# Shaping a minibinder against a bacterial deaminase

The target is bacterial 2-iminobutanoate/2-iminopropanoate deaminase. The site is a mostly helical surface where lysines and aspartates lie among aromatic side chains.

Target sequence: MKIIDTKNAPKPIGPYSQAIQFDNFLITSGQIPIDVKSGKIPENIDDQTYTVLKNIKYILKKANYEVTDIIKITIFTVDLKKIQIINQIYEKFFFTNKAYFPTRSCVEVQALPKNVQIEMEAIAYKK

Starting binder, 65 residues: DEEVEKKLEELREKSKTMLKKSPEDKKIFREEIEELRKEAKKVGDSDVPERVLDDLEFYANLVKQ

The predicted pose of the binder on its target:
Amino acid sequence: MKIIDTKNAPKPIGPYSQAIQFDNFLITSGQIPIDVKSGKIPENIDDQTYTVLKNIKYILKKANYEVTDIIKITIFTVDLKKIQIINQIYEKFFFTNKAYFPTRSCVEVQALPKNVQIEMEAIAYKK
Amino acid sequence: DEEVEKKLEELREKSKTMLKKSPEDKKIFREEIEELRKEAKKVGDSDVPERVLDDLEFYANLVKQ
């Protein structure tokens, strides 16, 4: 079991690892849209969605995984009515990374850490 | 090199607002993005951070017709 830790994604803000790799699987903690360079959280959900996906990407890259290796994304949002905006960014992200869409769950929650609008976690697999 | 990096950062900041712009503004932004991507290739991959190149590619695809 290998603990993944990179400076190219936000440091944990609580008692968790960015990701854990076990055999051919890599599982990330829920990522929130903290921009690593500025330390800030974008206001708009579209920018937040992209920032979360980038944070996941760079955690995977630390472990030598690619976006194409993602097999499951779980989305937590405080406003499911904005799913069309989330999907627009999400679709372009996977397209830009030359990846088919992984399996996905998306749910609405009452609140997320630091009052973000969206959080995601990923499971990746490669042989 | 410093001027190219500064131009890349300025364009990156502009890219964060493009989803809500008119089609004409998106077209102008696409042209600026492509010009800057060409300039970045002339400088070389090692002189431009990977995350900046990723952002440029993402935003170019986001506003594509």

All structures here are modelled, and all effects on binding are predicted from them rather than measured.

The binder initially engages through helix 3. Its E50, D54 and D55 form salt bridges with target K61, K57 and K54, respectively, while its F58 rests against target Y50, I89, K92 and F93. Each step swaps binder residues in the best design so far and is compared with that design.

## Helix 3 and the target's tyrosines

What follows from E to Y at position 5 and R to M at position 51? Predicted binding is improved, and both swaps are kept. On helix 1, Y5 meets target K37, where glutamate had no steady partner. On helix 3, M51 retains arginine's packing against target Y58 and adds target N8. Binder N61 gains a backbone hydrogen bond to target K92, while binder Y59 loses its packing against target Y50. The added packing may help, but neither swap is isolated.

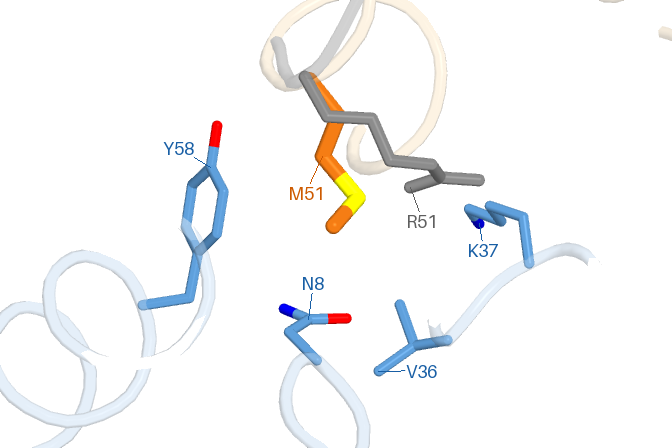
R to M at position 51 near target N8 and Y58, with the old side chain gray, the new orange and target residues blue. These views use one predicted model apiece and draw its polar contacts as dashes; the discussion ignores those that don't recur across predictions.

How does helix 3 take D to Y at position 54, D to Q at 55 and L to R at 62? Predicted binding is far weaker, and the swaps are dropped. The variant cannot be placed reliably. The aspartates paired with target K57 and K54 and hydrogen-bonded to target Y58 and Y50, so losing their charges while adding arginine near target K92 plausibly spoils the match.

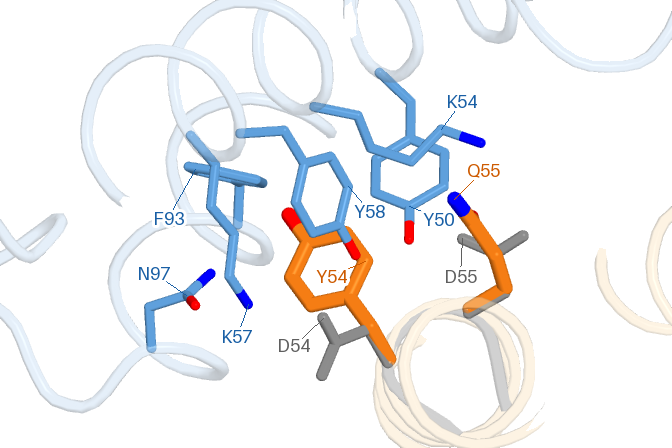
D to Y at 54 and D to Q at 55, overlaid on the earlier pose near target Y50, K54, K57 and Y58.

What about M to K at position 51? Predicted binding is essentially unchanged, so methionine stays. Lysine's long chain also lies against target N8 and Y58, and its extra hydrogen bond to N8 brings no evident benefit.

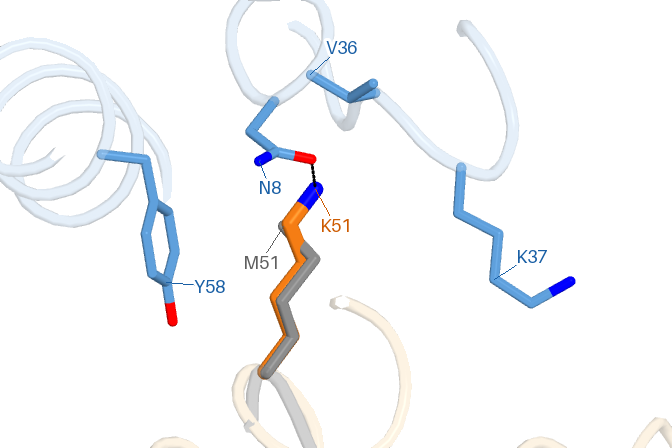
M to K at 51 beside target N8 and Y58.

What comes of D to Q at position 47 with M to T at 51? The predicted effect is strongly negative, and neither is kept. No dependable pose emerges. Binder D47 only grazed target K7 and N8, so one possibility is that short, branched threonine cannot match methionine's reach to target N8 and Y58.

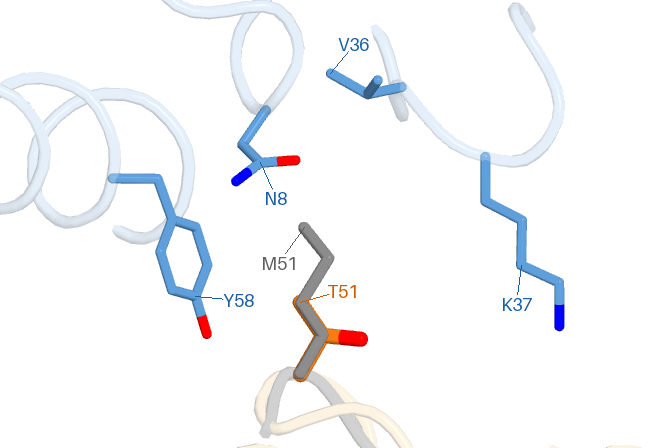
M to T at 51 beside target N8 and Y58.

How do D to Y at position 47, V to Q at 48, D to L at 54 and N to D at 61 fare? They greatly reduce predicted binding and are discarded. The pose is uncertain, but leucine cannot reproduce D54's salt bridge to target K57 or hydrogen bond to target Y58. The other swaps may contribute, especially as binder N61 hydrogen-bonded to target K92 and T96.

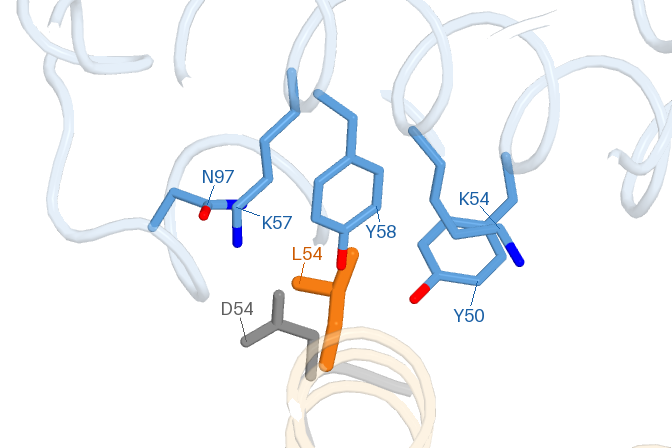
D to L at 54, overlaid on the earlier pose near target K57 and Y58.

## Helix 1 and the ends of helix 3

Does K to R at position 16 matter? Predicted binding is about the same, and lysine remains. From helix 1, arginine keeps the salt bridge to target D47, adds one to target D46 and touches target N44. Either positive side chain seems to suit this acidic patch.

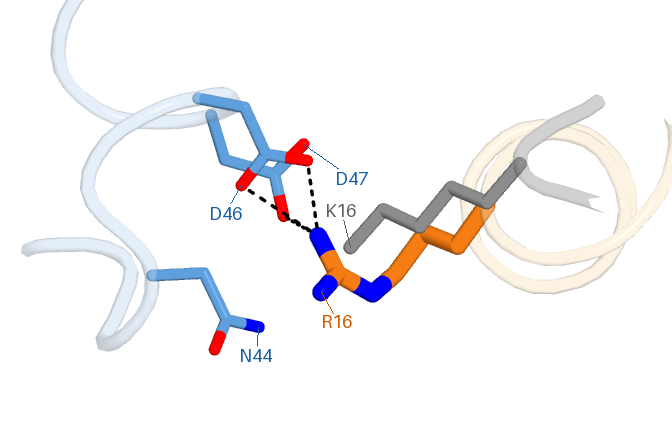
K to R at 16 with target N44, D46 and D47.

What does L to F at position 62 do? Predicted binding is stronger, and F62 is carried forward. Leucine leaned on target K92, yet phenylalanine has no steady partner, so its own contacts do not explain the gain. The interface may resettle: binder K16 gains a salt bridge to target D46, binder F58 a backbone hydrogen bond to target K92, and binder V63 packing against target F95. Meanwhile, binder R12 loses its bridge to target D47, and some packing against target Y50 and I89 disappears.

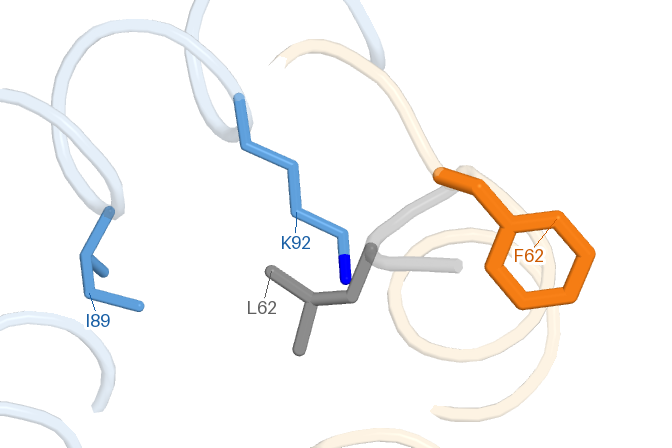
L to F at 62 near target I89 and K92.

What happens with E to F at position 13, M to F at 51, Y to H at 59 and K to G at 64? Predicted binding is sharply reduced, and all are set aside. There is no trustworthy pose to inspect. Glycine cannot keep K64's salt bridge to target E91, and a rigid ring may fit poorly where M51 met target N8, V36 and Y58. Any relief of repulsion between binder E13 and target D47 is apparently outweighed.

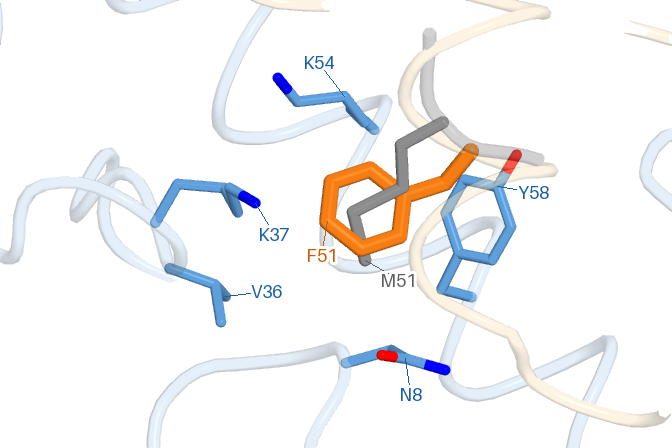
M to F at 51 among target N8, V36 and Y58.

And E to L at position 39 with E to M at 50? The pair makes predicted binding much weaker and is not retained. Binder E39, on helix 2, had no steady contact, while E50 paired with target K61. Losing that salt bridge is a tempting explanation, but the variant's placement is too uncertain to confirm it.

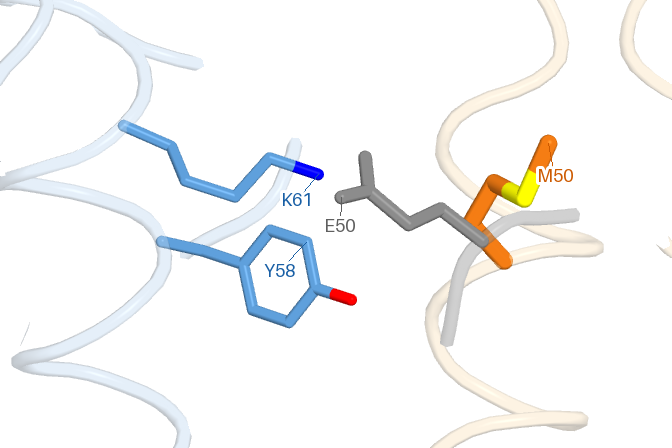
E to M at 50 beside target Y58 and K61.

Where do V to M at position 43, E to T at 57, N to S at 61 and K to Y at 64 lead? The predicted effect is positive, making this the best design so far. Loop position 43 remains without a partner. T57 only brushes target T96, where glutamate packed, and S61 loses the hydrogen bond to T96 but keeps the backbone bond to target K92. Y64 trades the bridge to target E91 for another backbone bond to K92.

Elsewhere, binder F58 and F62 now pack against target I89, and binder D47 hydrogen-bonds to target N8, although F58's backbone bond and V63's packing are lost. Better seating of the two rings may explain the gain, but no single swap earns the credit.

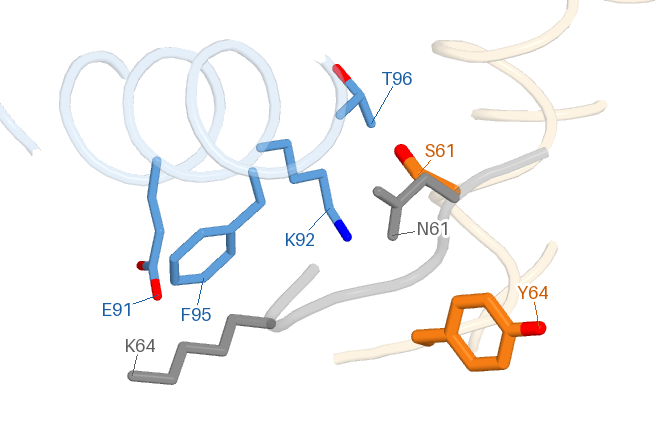
N to S at 61 and K to Y at 64 with target E91, K92, F95 and T96.

What results from S to P at position 22, I to V at 33, T to D at 57 and F to L at 62? Predicted binding is reduced, so the set is dropped. Positions 22 and 33 have no steady target contacts, and 57 still just grazes target T96. Leucine keeps target K92 but loses target I89, suggesting that the larger ring's reach matters.

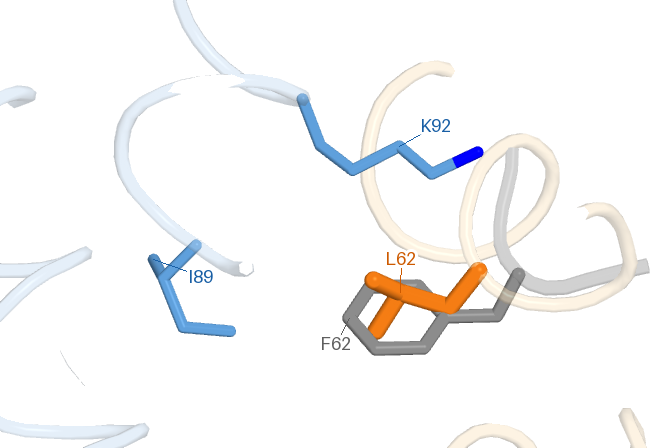
F to L at 62 near target I89 and K92.

How about P to E at position 23, P to R at 49 and E to M at 50? Together they improve predicted binding and are kept. M50 replaces the salt bridge to target K61 with packing against target Y58 and K61, so that bridge is dispensable here. Positions 23 and 49 lack target partners before and after, though removing prolines could affect their helices. Since M50 also appeared in a discarded pair, its value may depend on context.

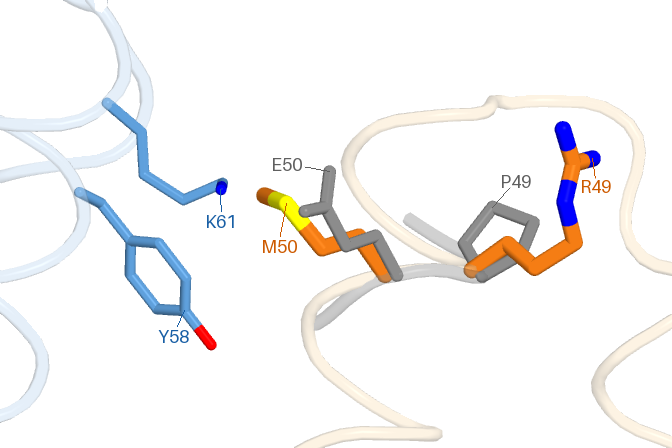
E to M at 50 and P to R at 49 with target Y58 and K61.

## The supporting helices and the hydrophobic patch

What is the effect of L to A at position 19 and E to D at 35? Predicted binding is effectively unchanged, and neither is adopted. These positions on helices 1 and 2 make no lasting target contact with either the longer or shorter side chains.

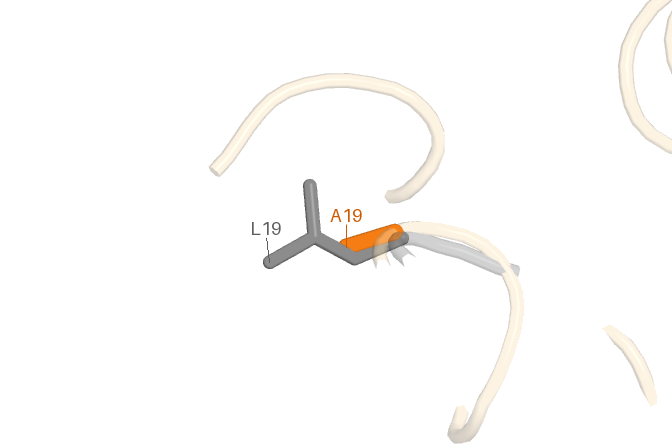
L to A at 19, with no target residue close enough to draw.

Do K to R at position 6 and E to L at 39 make a difference? The predicted effect is roughly neutral, so the design stays as it is. Neither position engages the target before or after.

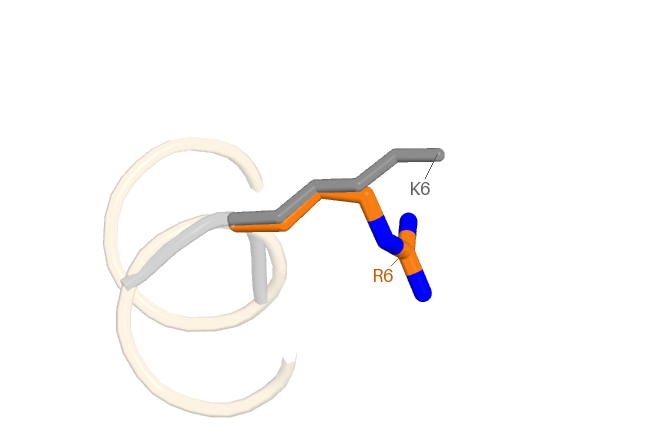
K to R at 6, with no target residue nearby.

What does E to L at position 39 do alone? It leaves predicted binding about level and is not kept. Neither side chain has a steady target partner. This variant contains both L39 and M50, so that pair's earlier large loss does not carry over to this background, for reasons the contacts do not reveal.

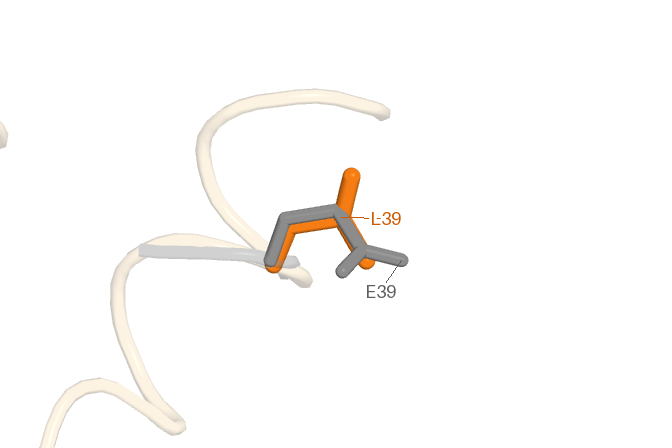
E to L at 39, with no target residue within drawing range.

How does the design respond to K to E at position 20, E to L at 39, M to K at 51 and F to I at 58? Predicted binding is far weaker, and the swaps are rejected. No reliable pose is found. Binder L39 and K51 were each tolerated alone, and K20 had no steady contact. Suspicion therefore falls on isoleucine, which may not fill the ring's place among target Y50, I89, K92 and F93.

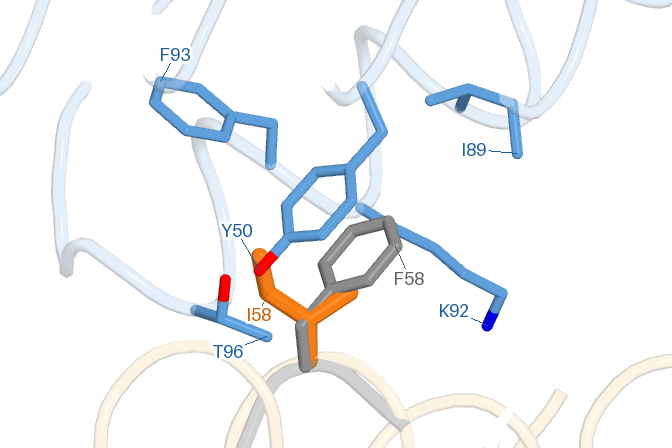
F to I at 58, overlaid on the earlier pose among target Y50, I89, K92 and F93.

What of D to A at position 25, I to V at 33 and G to K at 44? Predicted binding is practically unchanged, and none is retained. These helix 2 and loop positions form no steady target contacts in either version.

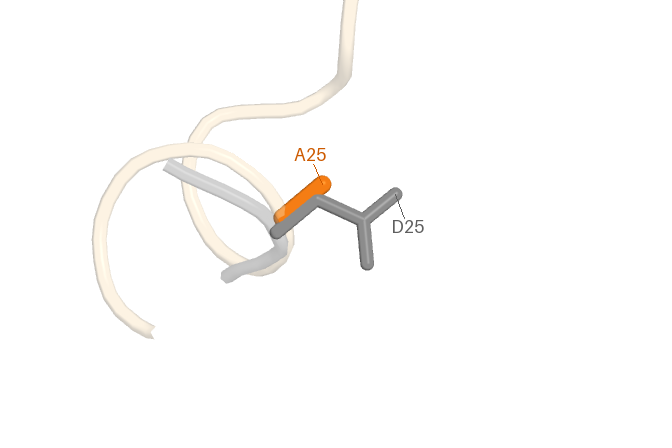
D to A at 25, with no target residue near enough to show.

## The whole interface

The best design overall carries Y5, E23, M43, R49, M50, M51, T57, S61, F62 and Y64. Its interface is confidently modelled, and its predicted binding is far stronger than at the start.

Final sequence: DEEVYKKLEELREKSKTMLKKSEEDKKIFREEIEELRKEAKKMGDSDVRMMVLDDLTFYASFVYQ

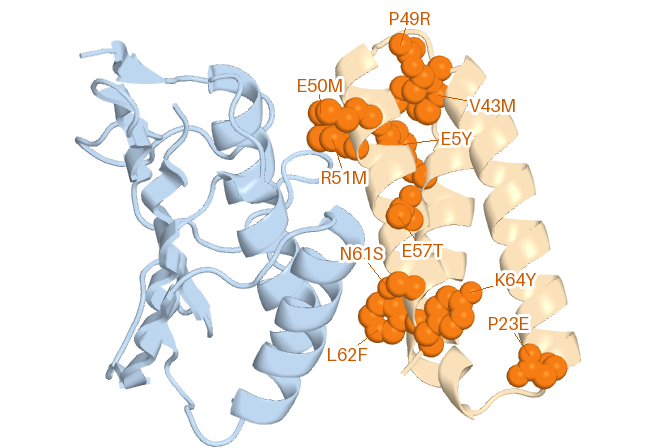
The final complex, with the target pale blue, the binder pale orange and side chains that differ from the start as orange spheres.

The predictions favor a helix 3 that combines acidic and hydrophobic side chains. Binder D54 and D55 pair with target K57 and K54 and hydrogen-bond to the neighboring tyrosines. Phenylalanines at binder positions 58 and 62 cover the patch around target I89 and K92, while long, flexible side chains at 50 and 51 lie against target Y58. At the edges, a positive residue at binder position 16 meets target D46 and D47, binder Y5 rests on target K37, and binder positions 61 and 64 make backbone hydrogen bonds with target K92.

The predictions argue against removing the binder's acids at 54 and 55, shrinking its rings at 58 or 62, or placing threonine or phenylalanine at 51, although each warning comes from combined swaps.